Editing a minibinder against a MarR-type protein

The target was an HTH marR-type domain-containing protein, or one domain of it: MKTNGGFLVTKIKQLGDRIFEKILGEKNIDAFNGAQGRILYVLWQKDGIPIKSLSEKCGLAITSLTTMLERMENHGLISRVQAETDKRKTLLYLTEKSRSLKSEYDAVSEKMSAIYYEGFSDKEVTQFEHYLERIRKNLEARQGT

The starting binder had 63 residues: SEPLDVSPRDRFFLLQFETYFIRRAARESPEAAREAAREAIRWFRNGLGDDDAADEIRRRFLQ

Here is the predicted structure of the unmutated complex.
Amino acid sequence: MKTNGGFLVTKIKQLGDRIFEKILGEKNIDAFNGAQGRILYVLWQKDGIPIKSLSEKCGLAITSLTTMLERMENHGLISRVQAETDKRKTLLYLTEKSRSLKSEYDAVSEKMSAIYYEGFSDKEVTQFEHYLERIRKNLEARQGT
Amino acid sequence: SEPLDVSPRDRFFLLQFETYFIRRAARESPEAAREAAREAIRWFRNGLGDDDAADEIRRRFLQ
């Protein structure tokens, strides 16, 4: 039996990437660069953390991070607050503006899923993703052979 | 410190975001794209503990 699965997966990936880029352009994601996006993602998980912790989680040197954080604070994306008991310790907090950007980030995922699965029932989605998982496992089993 | 505990779904979208930013940097110059790729690689390895995603970025953008 001839199959088209490999071609379809490739085409779906290519189309999905183009749609994803279009959605990002519509969602104010162009307002910041990749490093700022990483900083926001880390803080969306937990804010009120010290600069050293953020540096480690973002993979940015403290000097680079300090410059970026000053810009982000000036644009209202974060607040820097000195800890009351240790003035050498600066804690980083999200602002209302940066929390609203999280909603836009989450909405991208939801929008892509809605486009991808338009017209599918829940059972069809579950079964399709189960088949995709079987293919993934078959391919992983062949790594290193 | 420990890597972030990030769901597989979020890891997928984080990789898509980094790809987007690397491609945007490429519109400025090939060197800007390579620098953006190196930053993304460090983040996946050190921040997320995701060597597979870091290796994918290296293959796509630093070869």
């Amino acid at each position: 039996m001839k199959t088209n699965g490999g071609f379809l997966v490739t085409k779906i990936k290519q189309l999905g990437d183009r749609i994803f880029e279009k959605i990002l352009g519509e969602k104010n994601i162009d307002a910041f660069n990749g490093a700022q996006g990483r900083i926001l993602y880390v803080l969306w998980q937990k804010d009120g953390i010290p600069i050293k912790s953020l540096s480690e989680k973002c993979g940015l040197a403290i000097t680079s991070l300090t410059t970026m954080l000053e810009r982000m604070e000036n644009h209202g994306l974060i607040s820097r607050v000195q800890a009351e008991t240790d003035k050498r310790k600066t804690l980083l907090y999200l602002t209302e503006k940066s929390r609203s950007l999280k909603s836009e980030y989450d909405a991208v995922s939801e929008k892509m899923s809605a486009i991808y699965y338009e017209g599918f029932s829940d059972k069809e989605v579950t079964q399709f993703e189960h088949y995709l998982e079987r293919i993934r496992k078959n391919l992983e089993a062949r790594q290193g052979t | 410190s420990e890597p972030l505990d990030v769901s597989p779904r979020d890891r997928f979208f984080l990789l898509q975001f980094e790809t987007y930013f690397i491609r945007r940097a490429a519109r400025e110059s090939p060197e800007a794209a390579r620098e953006a790729a190196r930053e993304a690689i460090r983040w996946f390895r050190n921040g997320l503990g995701d060597d597979d995603a870091a290796d994918e970025i290296r293959r796509r953008f630093l070869q």

The binder's first helix lay across target Phe20, Leu24 and Tyr105 and the loop around Phe32. Its N-terminal loop and second helix met target Arg38, Tyr41, Lys57 and Cys58. All structures and outcomes here are model predictions, untested by experiment. Each trial was built on and compared with the best design so far, called the reference.

Once p.Phe17Leu + p.Glu18Pro was in the sequence, predicted affinity was far lower, and no reliable pose emerged. Binder Phe17 had rested against target Phe20, Leu24 and Tyr105, while Glu18 formed a salt bridge with target Arg38. Leucine offers less surface and proline disrupts helices, so either could have contributed.

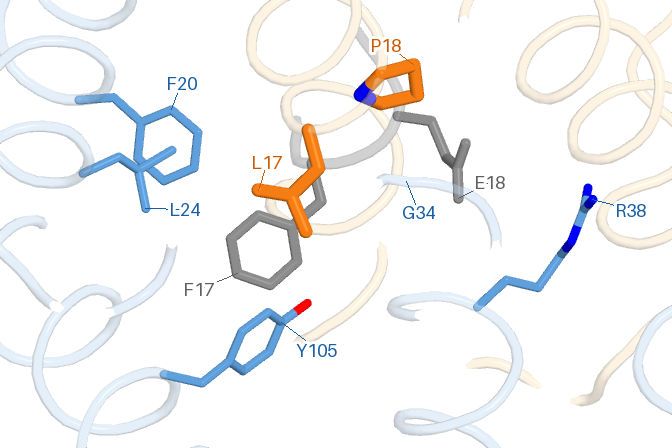
The p.Phe17Leu + p.Glu18Pro edits near target Phe20, Leu24, Arg38 and Tyr105, with old side chains gray, new ones orange and target residues blue. Only one of the repeated predictions is pictured each time, with dashes for its possible hydrogen bonds; the text follows the consensus of the predictions, so the two can differ.

It was through p.Glu2Gly + p.Trp43Phe that the binder was next modified, and its predicted affinity rose. Binder Gly2 kept the backbone hydrogen bond to target Lys57. In the second helix, Phe43 still packed against target Arg38 and Cys58 but lacked tryptophan's hydrogen bond to the Lys57 backbone. The smaller ring may have fitted more easily, though the contacts did not explain the gain. This became the reference.

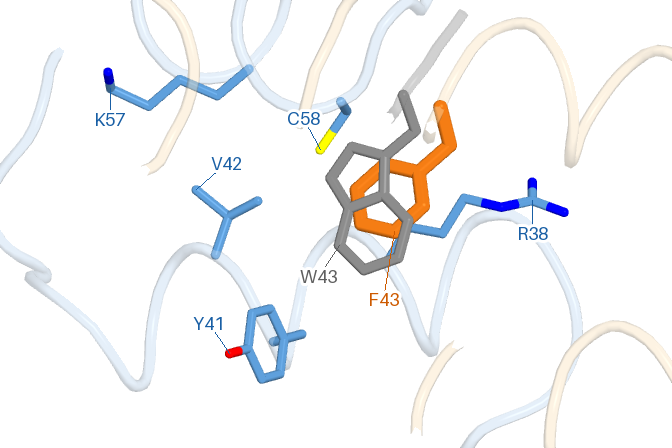
The p.Trp43Phe edit among target Arg38, Tyr41, Val42, Lys57 and Cys58.

It seemed that p.Val6Ala + p.Glu18Gln left predicted affinity higher. Binder Ala6 still touched target Tyr41. Gln18 exchanged the salt bridge for hydrogen bonds to target Arg38 and the Gly34 backbone, and packed against both. An amide can donate as well as accept hydrogen bonds, which may have suited this spot. Both edits entered the reference.

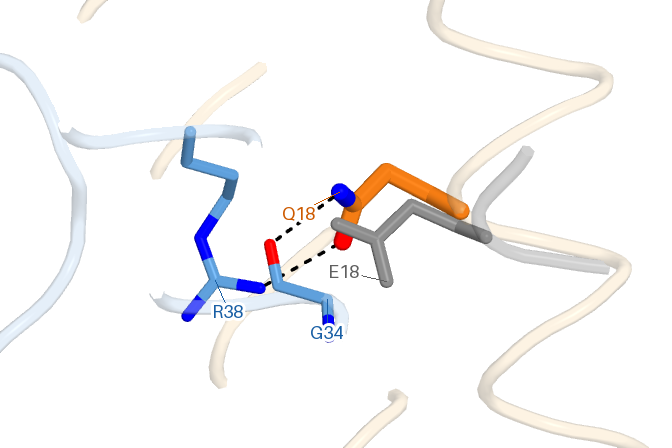
The p.Glu18Gln edit beside target Gly34 and Arg38.

With p.Asp10Leu + p.Phe43Leu, the binder's modelled hold loosened sharply, and its placement became uncertain. Leucine could not reproduce the hydrogen bond from binder Asp10 to target Tyr41, nor the flat ring that Phe43 had set against target Arg38 and Cys58.

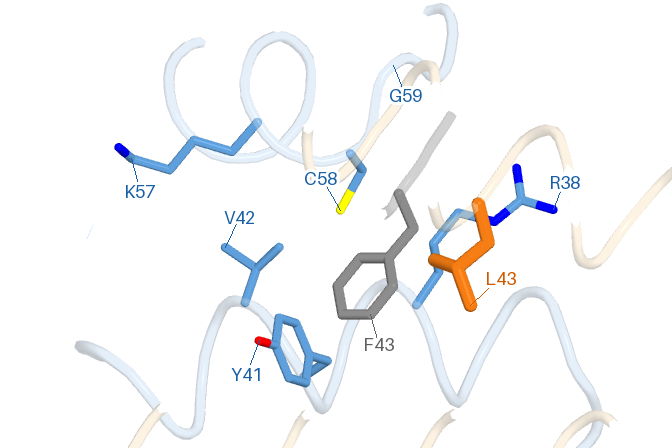
The p.Phe43Leu edit among target Arg38, Tyr41, Lys57 and Cys58.

Once p.Leu4Phe + p.Phe43Leu was in place, expected affinity was much lower, again without a trustworthy pose. Leu4, in the binder's N-terminal loop, had nestled among target Tyr41, Val42, Gln45 and Lys57. A ring might have crowded that space, although leucine at binder position 43 was also shared with the previous trial.

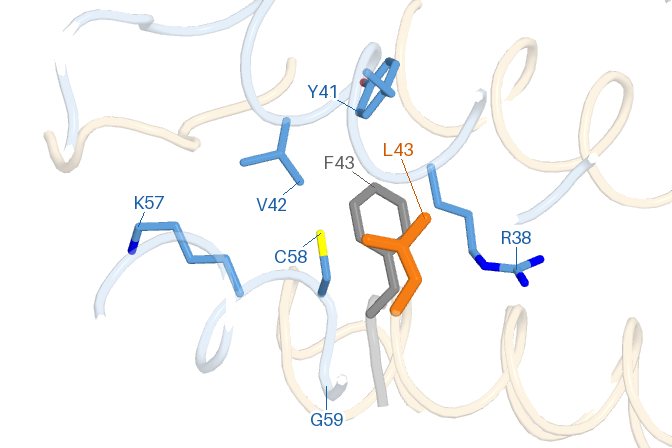
The p.Phe43Leu edit with target Arg38, Val42, Cys58 and Gly59.

Through p.Gln18Asn + p.Leu48Tyr, predicted affinity fell. Binder Asn18 kept a hydrogen bond to target Arg38 but lost Gly34, probably because it was one carbon shorter. Binder Tyr48 gained packing against target Val42 and Lys57, where leucine had only grazed Tyr41. However, the binder's N-terminal loop lost contacts with those same three residues, suggesting competition for space.

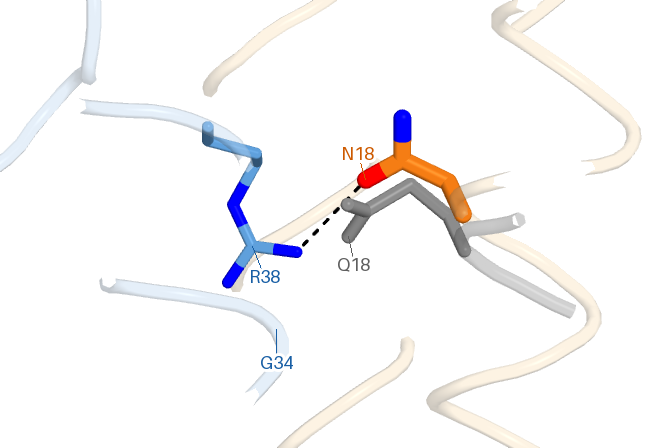
The p.Gln18Asn edit beside target Gly34 and Arg38.

It appeared that p.Leu14Phe + p.Phe43Thr left computed affinity far lower. Binder Phe14 added target Arg38 to leucine's contact with Tyr41. Thr43 still touched target Arg38 and Cys58 and bonded to the Cys58 backbone, but binder Gln18 lost its bond to target Gly34. The new contacts may have been poor compensation for that bond and the ring at position 43.

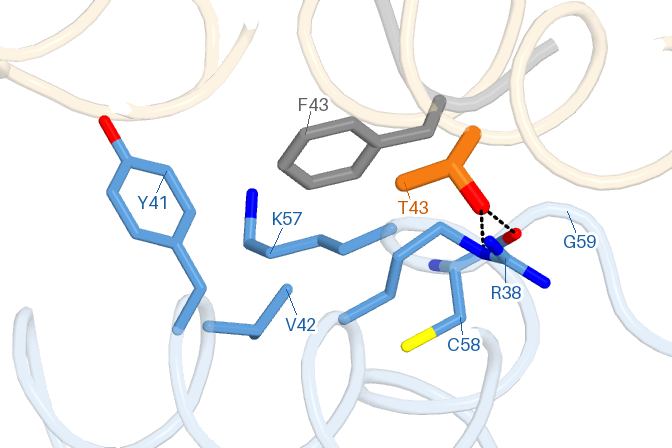
The p.Phe43Thr edit among target Arg38, Lys57, Cys58 and Gly59.

With p.Leu4Phe + p.Arg23Tyr, the predicted hold weakened greatly. Binder Phe4 touched the same four target residues as leucine, but its loop neighbours Gly2 and Ala6 lost target Lys57 and Tyr41, as though nudged aside. In the first helix, binder Tyr23 found no lasting partner, whereas arginine had formed a salt bridge with target Glu21.

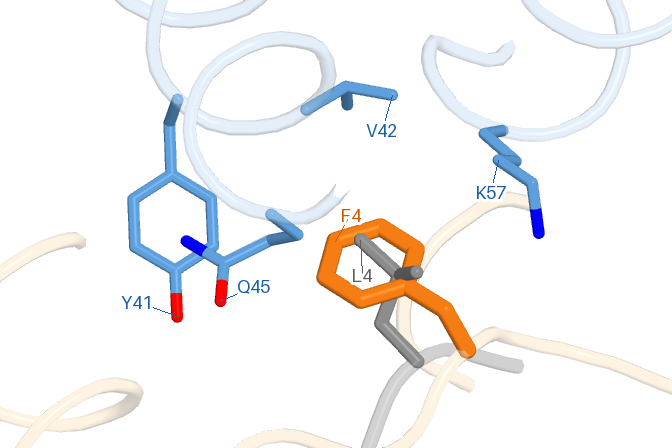
The p.Leu4Phe edit among target Tyr41, Val42, Gln45 and Lys57.

Once p.Arg42His + p.Leu48Lys was introduced, predicted affinity was far lower. Binder His42 preserved arginine's hydrogen bond to the target Gly59 backbone, and Lys48 only brushed target Tyr41 and Lys57. Neighbouring lysines may have repelled each other. Elsewhere, binder Gly2 and Asp10 lost their hydrogen bonds to target Lys57 and Tyr41.

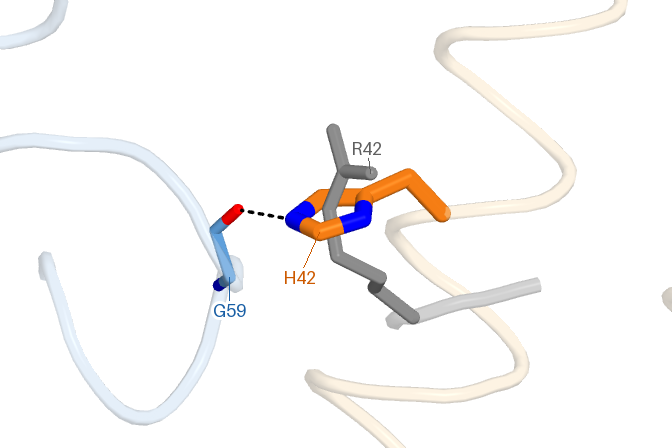
The p.Arg42His edit beside target Gly59.

The binder was next modified through p.Leu4Phe + p.Gln16Arg, and its modelled affinity fell steeply. Binder Arg16 kept glutamine's contact with target Phe20, reached Gly16 and gained a salt bridge to Asp17, which looked favorable. Phe4 retained leucine's partners, but binder Gly2 again lost its bond to target Lys57. Phe4 had now accompanied large losses with three different companion edits, making it the likelier cause.

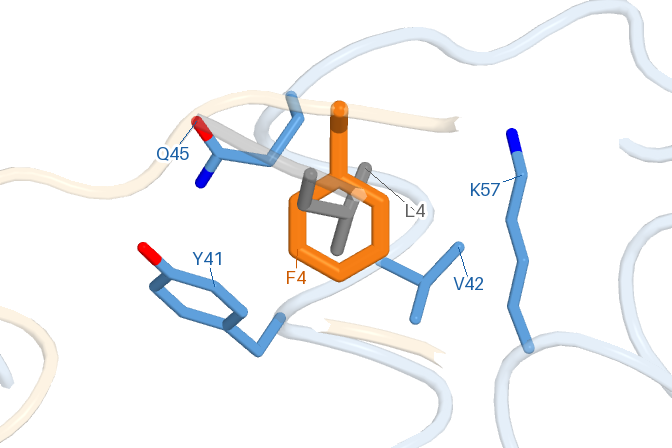
The p.Leu4Phe edit with target Tyr41, Val42, Gln45 and Lys57.

It seemed that p.Gly2Glu + p.Gln18Glu left expected affinity much lower. Binder Glu2 kept the backbone bond to target Lys57. Glu18 regained the salt bridge with target Arg38 but gave up Gly34, since a carboxylate cannot normally donate a hydrogen bond. Together with the asparagine result, this suggested that position 18 needed both glutamine's length and its amide.

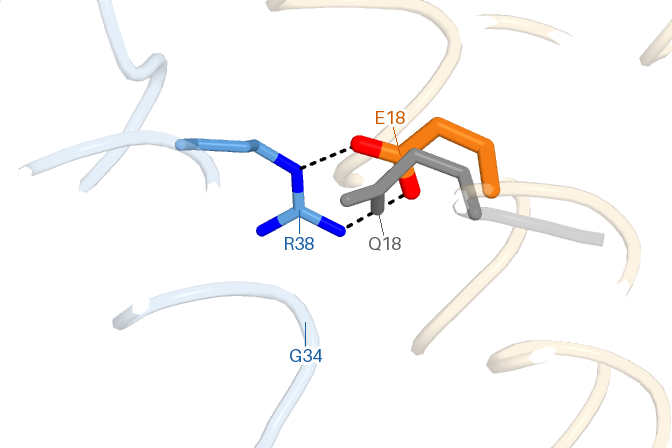
The p.Gln18Glu edit beside target Gly34 and Arg38.

With p.Tyr20Trp + p.Phe43Ser, the computed hold loosened greatly. Binder Trp20 still lay against target Glu21 and Leu24 and picked up Ile29, but lost tyrosine's hydrogen bond to Asp30. Ser43 bonded to target Arg38 and the Cys58 backbone, yet no longer packed against Cys58. As with threonine, polar bonds seemed a weak substitute for a ring.

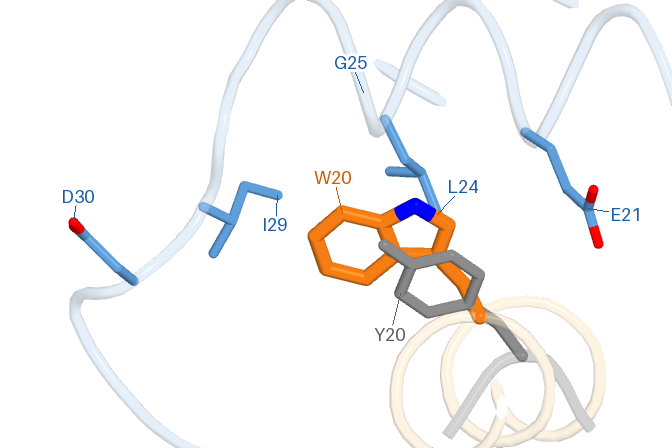
The p.Tyr20Trp edit near target Glu21, Leu24, Ile29 and Asp30.

Once p.Glu39Leu + p.Arg42Ala was in the second helix, predicted affinity was far lower. Binder Glu39 had formed a salt bridge with target Arg38 and leaned on Leu60, while Arg42 had bonded to the target Gly59 backbone. Both nonpolar replacements scarcely met the target, suggesting that this edge favored long, polar side chains.

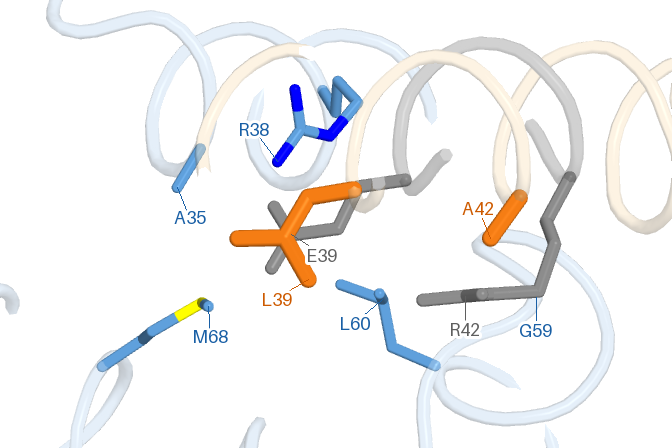
The p.Glu39Leu + p.Arg42Ala edits near target Arg38, Gly59 and Leu60.

Through p.Asp10Asn + p.Arg24Tyr, modelled affinity dropped sharply. Binder Asp10 had bonded to target Tyr41, and Arg24 had held target Asp30 by a salt bridge and a backbone hydrogen bond. Neither replacement kept a stable contact, and binder Tyr20 and Phe21 also stopped packing against Asp30. Charge may have mattered at either position.

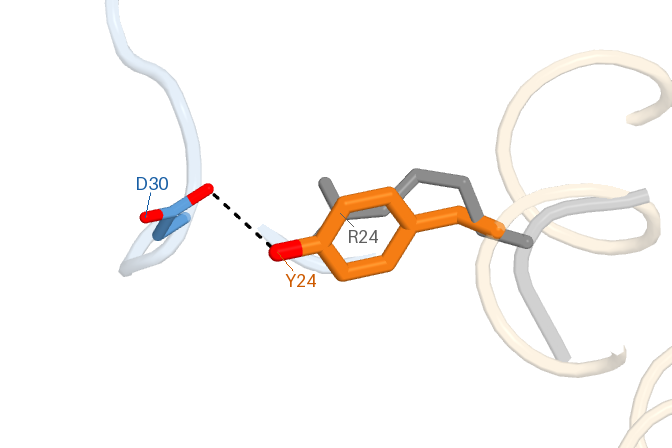
The p.Arg24Tyr edit beside target Asp30.

It appeared that p.Ser1Pro + p.Phe43Ala left predicted affinity far lower, with no dependable pose. Binder Ser1 had only skimmed target Lys57, so the likelier cause was replacing the ring against target Arg38 and Cys58 with a methyl group.

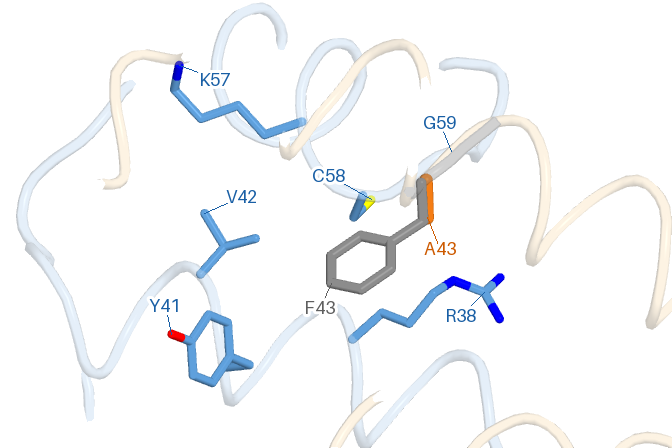
The p.Phe43Ala edit laid onto the reference pose, near target Arg38, Lys57 and Cys58.

With p.Gly2Glu + p.Phe13Met, the binder's predicted hold tightened. Binder Glu2 again kept the backbone bond to target Lys57. Met13 retained phenylalanine's contacts with target Phe20, Tyr105 and Val108 and added Ser109, perhaps because its flexible chain followed the surface better. Nearby, binder Asp10 gained a hydrogen bond to target Tyr105, and Arg9 formed a salt bridge with target Asp106, despite approaching the like-charged Lys102. Both edits were kept.

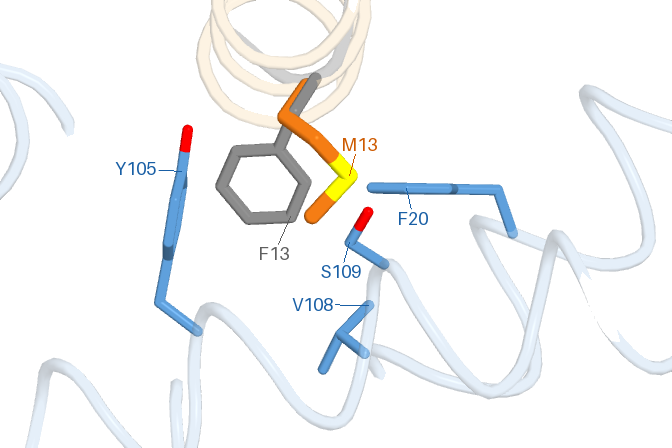
The p.Phe13Met edit among target Phe20, Tyr105, Val108 and Ser109.

That design was the best overall, with a confidently modelled interface and predicted affinity far above the start. It carried p.Val6Ala + p.Phe13Met + p.Glu18Gln + p.Trp43Phe: SEPLDASPRDRFMLLQFQTYFIRRAARESPEAAREAAREAIRFFRNGLGDDDAADEIRRRFLQ

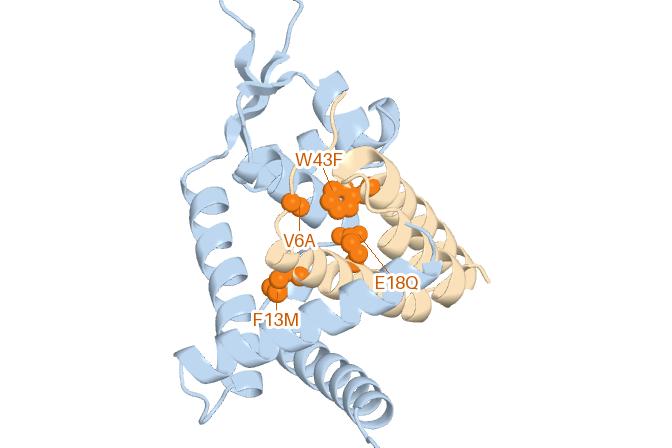
The final complex, with the target pale blue, the binder pale orange and side chains differing from the start as orange spheres.

Since edits came in pairs, the preferences of single positions remained inferences. The predictions favored a hydrophobic face on the binder's first helix, with Met13 and Phe17 against target Phe20 and Tyr105, Leu14 against target Tyr41, and Phe21 against the target's Ile29 to Gly34 stretch. They also favored an aromatic ring, preferably phenylalanine, at binder position 43 against target Arg38 and Cys58, and leucine at position 4.

Around this packing, the predictions favored glutamine at binder position 18 to span target Gly34 and Arg38, and aspartate at 10 for target Tyr41 and Tyr105. They supported keeping binder Arg23 opposite target Glu21, Tyr20 and Arg24 opposite Asp30, Glu39 opposite Arg38, and Arg42 at the Gly59 backbone. Position 2 bonded through its backbone and accepted glycine or glutamate. The predictions argued against phenylalanine at position 4, smaller nonaromatic residues at 43, proline within the first helix, tyrosine or lysine at 48, and removing the charged partners along the interface's edge.